Q: What are the two sequences?

A: The target is a DUF4325 domain-containing protein from Photobacterium galatheae, possibly just one domain of it: MICFNEPIEITKKFNGLSTREGGAEARKYLLNCLNTENNIIIDLGNINLSPSFADECIGRLVEAIGLDQFRARVKLVNVSVSSRTLLKLVIYQRAKLTS

The starting binder is a nanobody: QVQLVESGGGLVQAGGSLRLSCAASGRTEDIFTMGWFRQAPGKERDIVAAIDILIDLIYYADSVKGRFTISRDNAKNTVYLQMNSLKPEDTAVYYCNAETYRSSEKKIFVSWGQGTQVTVSS

Here is the predicted structure of the unmutated complex.
């Protein structure tokens, strides 16, 4: 698998896209990918993410690896307009907790 | 399919400032990241700064943090690099890049500009 050329299609891999539990499962998968790959691409499918899923999947990922590592290693594609604002919020809120 | 044109380079004395611009044209709707790289003589091309266009997430290399600022305008097709407190070590050809995501091919494609020379004299 060529991770920087093959996006991780979160909306197709996980069923609990509206829950914190679903977000935590997705985050665990992403962390495992980061253990084996230098960079990953996360495809968010242009769907509107719930605050719970966005925070647990992406926000807590930033908390786990830090903002510098997240900026350097994680790319987000197919981010819906409503999810852009939400993701910015959860990313920077969690980054404050780790800085 | 994405064309990038850099401008704003030149000769400046140490401690000075320059502002680089990069204008994107063509198929710009798929761009999700734009950034600046630089290449000094005899060295590899290194990242300087990048911005995720979708969520305005910004990255800076450690060597430029606090001195350089990346930004974009409201049209979202142009990015800038404000370079302050320039040092001779910043001398390089500066390249703009853009990354596009093509869902049909599930691939990221990278486009590069021609580069603009920045020379910092002591």
């Amino acid at each position: 698998m060529i991770c920087f050329n093959e996006p991780i299609e979160i909306t197709k891999k996980f069923n609990g896209l509206s829950t914190r539990e679903g977000g935590a499962e997705a985050r665990k998968y992403l962390l495992n990918c980061l253990n084996t790959e230098n960079n990953i691409i996360i495809d968010l499918g242009n769907i509107n993410l719930s605050p719970s899923f966005a925070d647990e999947c992406i926000g807590r990922l930033v908390e786990a690896i830090g903002l510098d590592q997240f900026r350097a290693r994680v790319k987000l594609v197919n981010v819906s307009v409503s999810s852009r604002t939400l993701l910015k919020l959860v990313i920077y809120q969690r980054a404050k907790l780790t800085s | 399919q994405v064309q990038l044109v850099e401008s704003g380079g030149g000769l400046v004395q140490a401690g000075g400032s320059l502002r680089l611009s990069c204008a994107a044209s063509g198929r710009t709707e798929d761009i999700f990241t734009m950034g600046w790289f630089r290449q000094a003589p005899g060295k590899e091309r290194d990242i300087v700064a990048a911005i995720d266009i979708l969520i305005d997430l910004i990255y800076y290399a450690d060597s430029v943090k606090g001195r350089f600022t990346i930004s974009r305008d409201n049209a979202k097709n142009t990015v800038y690099l404000q370079m302050n407190s320039l040092k001779p070590e910043d001398t390089a050809v500066y390249y703009c890049n853009a990354e596009t995501y093509r869902s049909s091919e599930k691939k990221i494609f990278v486009s590069w500009g021609q580069g603009t020379q920045v020379t910092v004299s002591s």

Numbering runs sequentially along each chain, not by an antibody scheme. All structures and outcomes here are computed, with no laboratory measurement behind them.

Q: Where does the nanobody sit?

A: Its CDR2 loop lies against target helix residues, including F70, R71, R84 and K88. CDR1 rests on the strand bearing target K75 and V77, and CDR3 reaches target I41, D43 and the loop around P7. Each design is compared with the incumbent, the best so far.

Q: What comes of I55→Y and Y59→Q in CDR2, with S103→R in CDR3?

A: The design ranks lower than the start. Binder I55 packs on target R84 and Y59 on target R71, while S103 only grazes target N78. The variant has no reliable placement, so its contacts are unknown and no single replacement can be blamed.

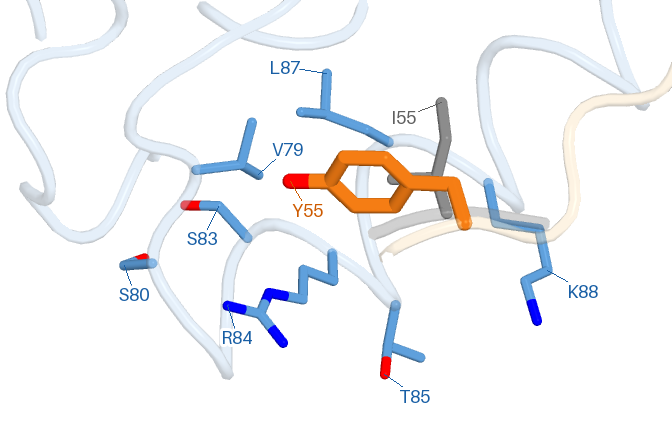
I55→Y overlaid on the earlier pose near target R84 and K88, with the old side chain gray, the new one orange and target residues blue. Each close-up shows one of several predicted models, with close polar atoms joined by dashes; only those that persist from model to model count as bonds in the text.

Q: And L54→Y and L57→D in CDR2, with K107→S in CDR3?

A: It underperforms in silico. Binder L54 lies against target V79 and R84, L57 against target F70, R71 and Y92, and K107 has no lasting contact. Putting a charge beside two aromatic rings may be costly, but the new pose is too uncertain to tell.

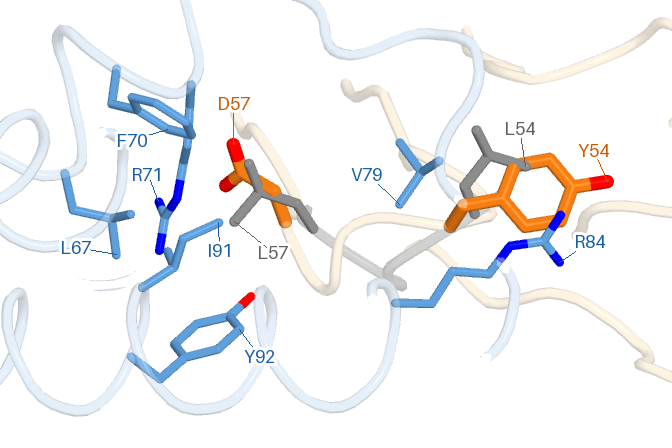
L54→Y and L57→D overlaid on the earlier pose, among target F70, R71, V79, R84 and Y92.

Q: How about L54→W, I58→Q and K106→N?

A: These rank lower too, with no dependable pose. Tryptophan adds bulk where binder L54 meets target V79 and R84. Asparagine cannot keep the salt bridge from binder K106 to target E9, while I58 bonds to target R71 through its backbone, as glutamine also could. Their effects cannot be separated.

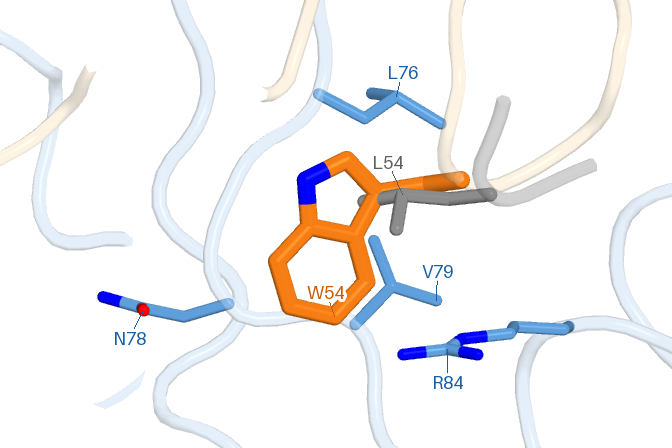
L54→W beside target L76, N78, V79 and R84.

Q: What about I58→L with K106→F?

A: The pair underperforms in silico. Leucine is a mild change, whereas phenylalanine removes the charge with which binder K106, lying on target P7, pairs with E9. It also removes a possible repulsion from target K12. The lost pairing may matter more, though the binding mode is unresolved.

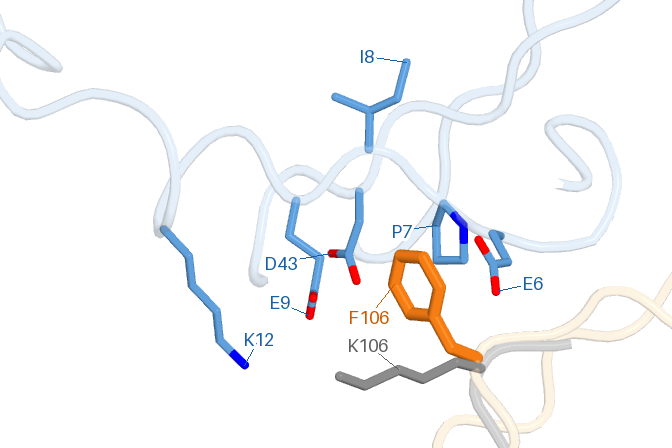
K106→F overlaid on the earlier pose, near target P7, E9 and K12.

Q: What does E99→V do alone in CDR3?

A: It ranks lower. Binder E99 forms a salt bridge with target K75, and the valine variant finds no convincing position. A short, branched, nonpolar side chain apparently suits this spot poorly.

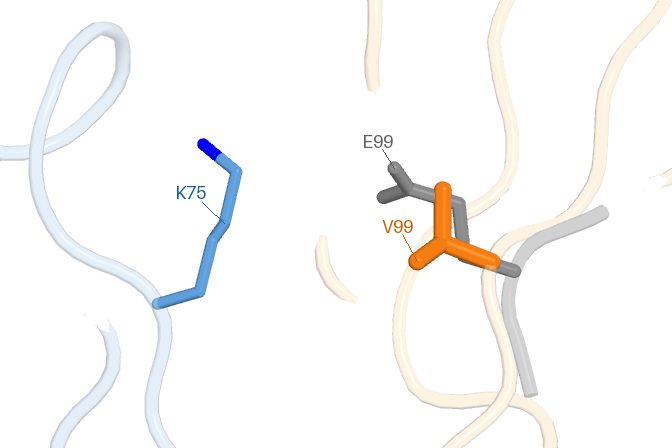
E99→V next to target K75.

Q: And I55→M with I108→M?

A: The incumbent again ranks higher. Binder I55 packs on target R84, and I108, in CDR3, on target I41. Methionine keeps both positions hydrophobic but is longer and more flexible, so shape may count. The predictions give no trustworthy new contacts to check.

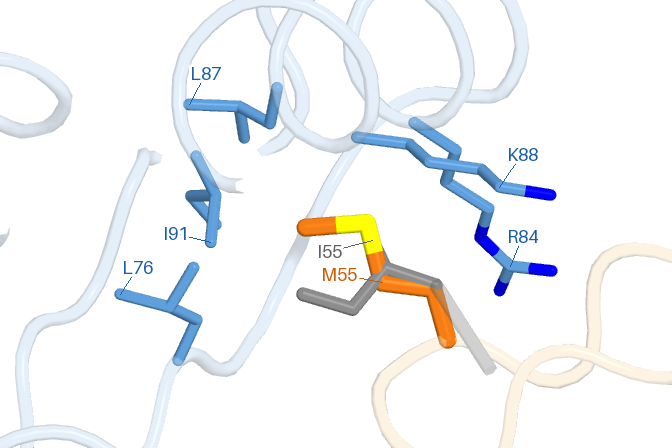
I55→M among target L76, R84, L87, K88 and I91.

Q: How does L57→W fare?

A: It underperforms in silico. Binder L57 nestles among target F70, R71 and Y92, and with tryptophan the complex is no longer placed reliably. Since this is the only change, a fair inference is that the large ring fits less well than leucine.

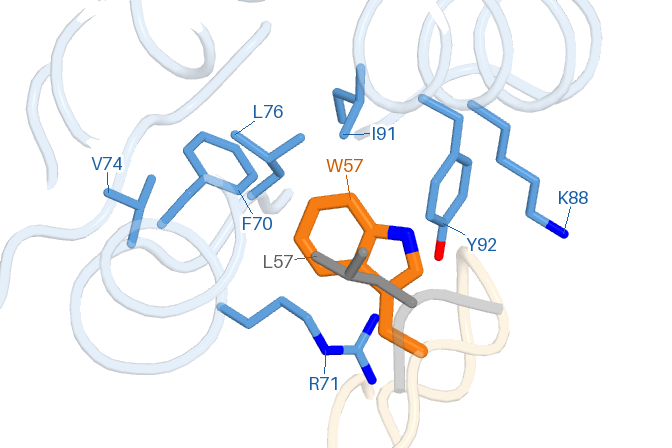
L57→W surrounded by target F70, R71, K88 and Y92.

Q: What happens with I58→P and I108→V?

A: This design outperforms the start in silico and becomes the incumbent. Binder P58 retains the backbone hydrogen bond to target R71, and the smaller V108 still packs on target I41. Binder Y59 gains contact with target A72, and K106 shifts its packing from target P7 to E9. Proline may stiffen CDR2 usefully, but neither replacement is tested alone.

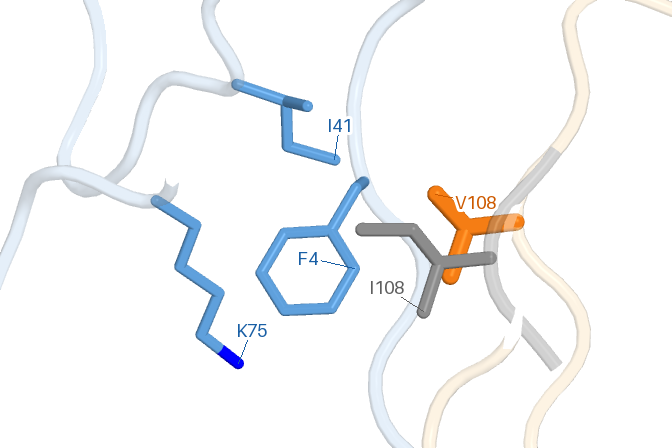
I108→V near target F4, I41 and K75.

Q: What about Y101→M in CDR3?

A: The design ranks lower. Binder Y101 packs on target P7, D43, V77 and N78 and hydrogen-bonds to D43. Methionine has neither the flat ring nor the hydroxyl, which may explain why no clear pose emerges.

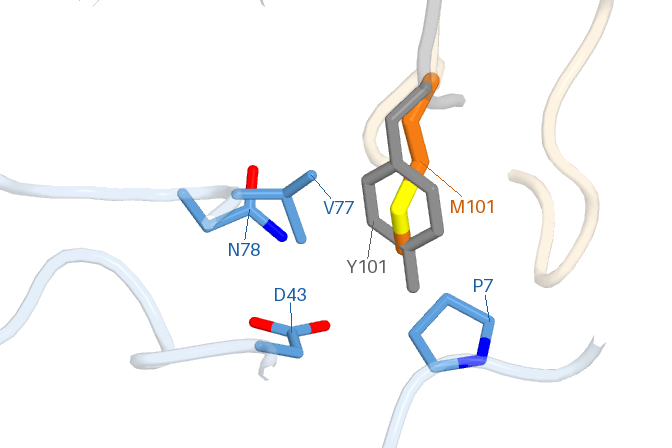
Y101→M amid target P7, D43, V77 and N78.

Q: And D56→N, L57→F and Y101→N together?

A: They rank far lower, and the docking is uncertain. In the incumbent, binder D56 only brushes target K88 and Y92, but L57 and Y101 each pack on several target residues. Disturbing both patches at once could account for the size of the drop.

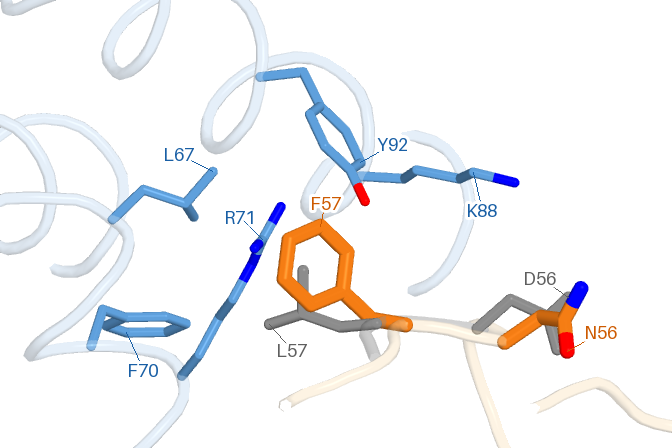
L57→F and D56→N overlaid on the earlier pose, near target F70, R71, K88 and Y92.

Q: How does Y101→P compare?

A: Proline underperforms in silico and leaves the pose in doubt. It constrains the backbone, and probably cannot span target P7, V77 and N78 as the binder's tyrosine does. Nor can its side chain bond to target D43.

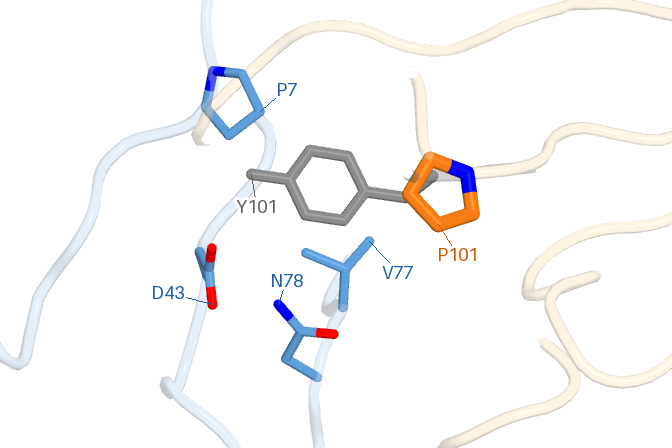
Y101→P overlaid on the earlier pose, by target P7, D43, V77 and N78.

Q: What does E99→Q do?

A: It ranks far higher and is carried forward. The salt bridge to target K75 disappears, and binder Q99 has no consistent target contact. Binder L54 picks up target V77, while V108 loses target I41. These contacts do not explain so large a gain. Given the valine result, the position may prefer a side chain that is polar and glutamate-sized, but uncharged.

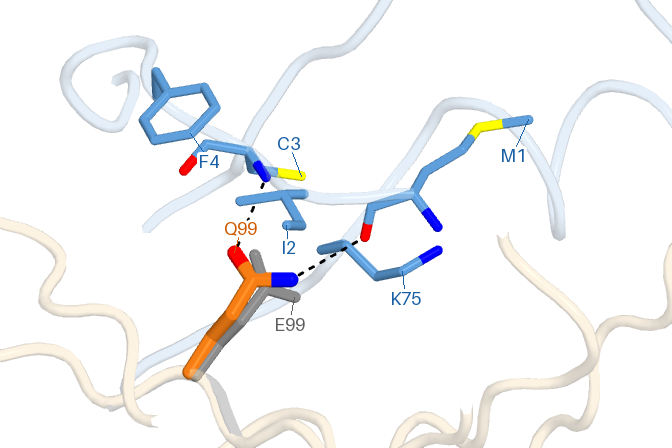
E99→Q near target M1, I2, C3, F4 and K75.

Q: And Y101→F?

A: It ranks below the new incumbent. Binder F101 keeps tyrosine's packing on target P7, V77 and N78, but cannot hydrogen-bond to D43. The ring seems enough to hold the pose, with the hydroxyl adding something in this setting.

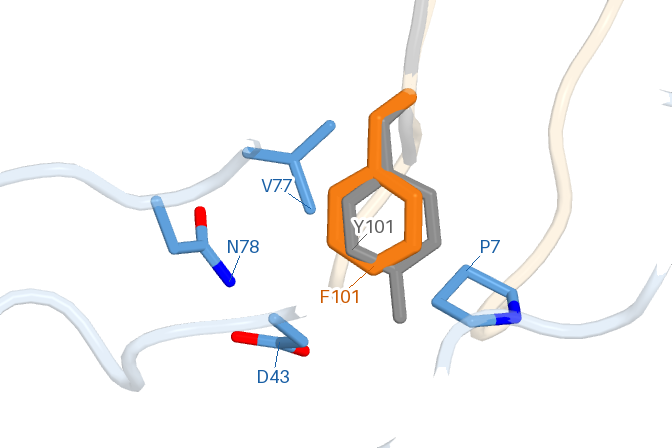
Y101→F against target P7, D43, V77 and N78.

Q: What follows from D52→Q in CDR2?

A: It outperforms the incumbent in silico and takes its place. Binder D52 hardly reaches target K75 and L76, whereas Q52 packs on K75 and hydrogen-bonds to the backbone of target V74 and L76. Binder F32 also gains target I41. Glutamine is longer and can both donate and accept hydrogen bonds, which likely suits this strand's exposed backbone.

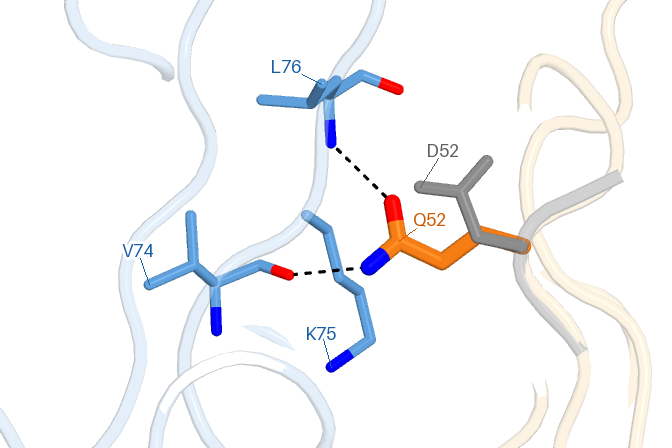
D52→Q alongside target V74, K75 and L76.

Q: What about L54→Q and P58→T, with N97→F in CDR3?

A: The design ranks higher, and all three are kept. Binder Q54 still packs on target V79 and R84, gives up V77, and bonds to the backbone of N78 and V79. Binder T58 keeps the backbone bond to target R71 and adds a further hydrogen bond to it.

Binder N97 has no stable contact, but F97 packs on target I2, as do binder F37 and Q99, while V110 meets target F4. In exchange, binder Y101 loses its bond to target D43 and its packing on N78, and binder K65 loses a salt bridge to target D68. Any of the three replacements could be driving the gain.

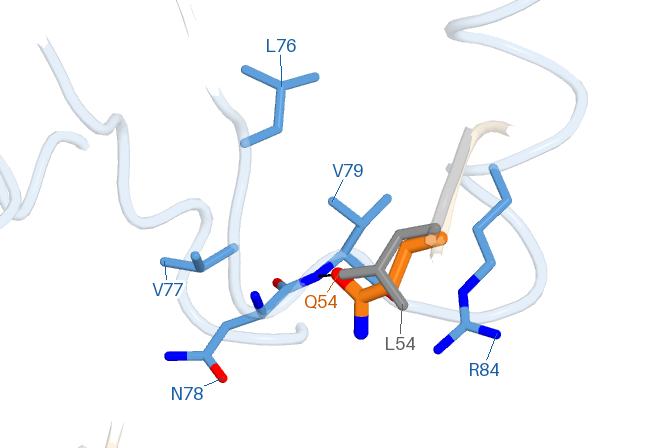
L54→Q beside target V77, N78, V79 and R84.

Q: How does L57→D do by itself?

A: It ranks lower. Binder D57 forms a salt bridge with target R71 but loses leucine's packing on F70. The binder's D56 salt bridge to target K88 and T58's extra bond to R71 also go. Despite added contacts with target V77, E6 and I2 elsewhere, the new charge pair apparently cannot repay these losses.

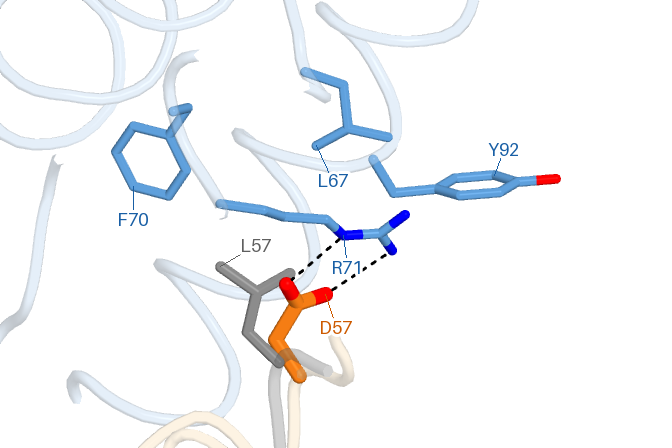
L57→D near target L67, F70, R71 and Y92.

Q: And Q99→R?

A: Arginine underperforms in silico by a wide margin. In the incumbent, binder Q99 packs on target I2 and bonds to the backbone of C3, whereas R99 merely skims target I41 and K75. Binder F37 loses target I2, and I47 and Y59 lose target M1, although Y101 regains D43 and N78. A long, positive side chain near target K75 plausibly unsettles the fit around the target's N-terminus.

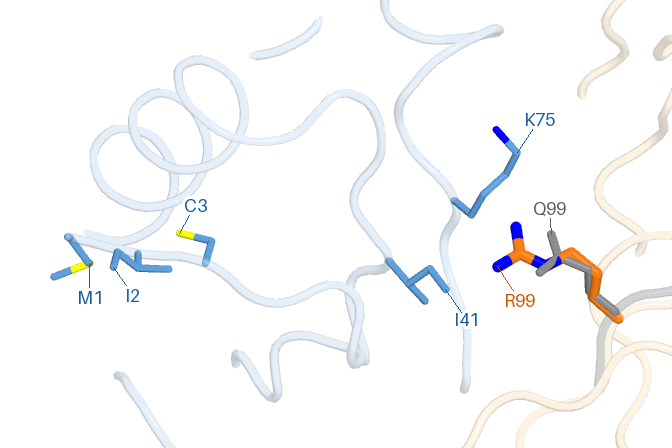
Q99→R near target M1, I2, C3, I41 and K75.

Q: Which design is best overall?

A: The one carrying D52→Q, L54→Q, I58→T (by way of proline), N97→F, E99→Q and I108→V. It ranks far higher than the start, and its interface is predicted with confidence.

Its sequence is: QVQLVESGGGLVQAGGSLRLSCAASGRTEDIFTMGWFRQAPGKERDIVAAIQIQIDLTYYADSVKGRFTISRDNAKNTVYLQMNSLKPEDTAVYYCFAQTYRSSEKKVFVSWGQGTQVTVSS

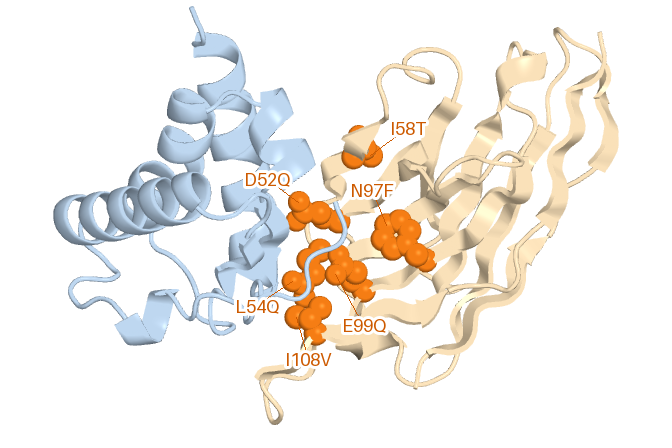
The whole final complex, with the target pale blue, the binder pale orange and side chains that differ from the start as orange spheres.

Q: What does this target want from a binder?

A: The predictions favor neutral, polar side chains that reach its backbone: binder Q52 to target V74 and L76, Q54 to N78 and V79, and Q99 to C3. Positions 52 and 99 have the clearest support, since each changes alone.

They also favor leucine at binder 57, against target F70 and R71, and tyrosine at 101, over target P7 and V77. In the best model, binder F37, F97 and W112 gather around target I2, F32 covers target I41, K75 and V77, and T58 and Y59 hold target R71. Binder D56 and K106 pair with target K88 and E9, though neither is tested alone.

The replacements to avoid, as modelled, are tryptophan or aspartate at 57, valine or arginine at 99, and methionine, proline or phenylalanine at 101. A salt bridge is no guarantee of better predicted binding: the design improves on losing one at 99 and worsens on gaining one at 57.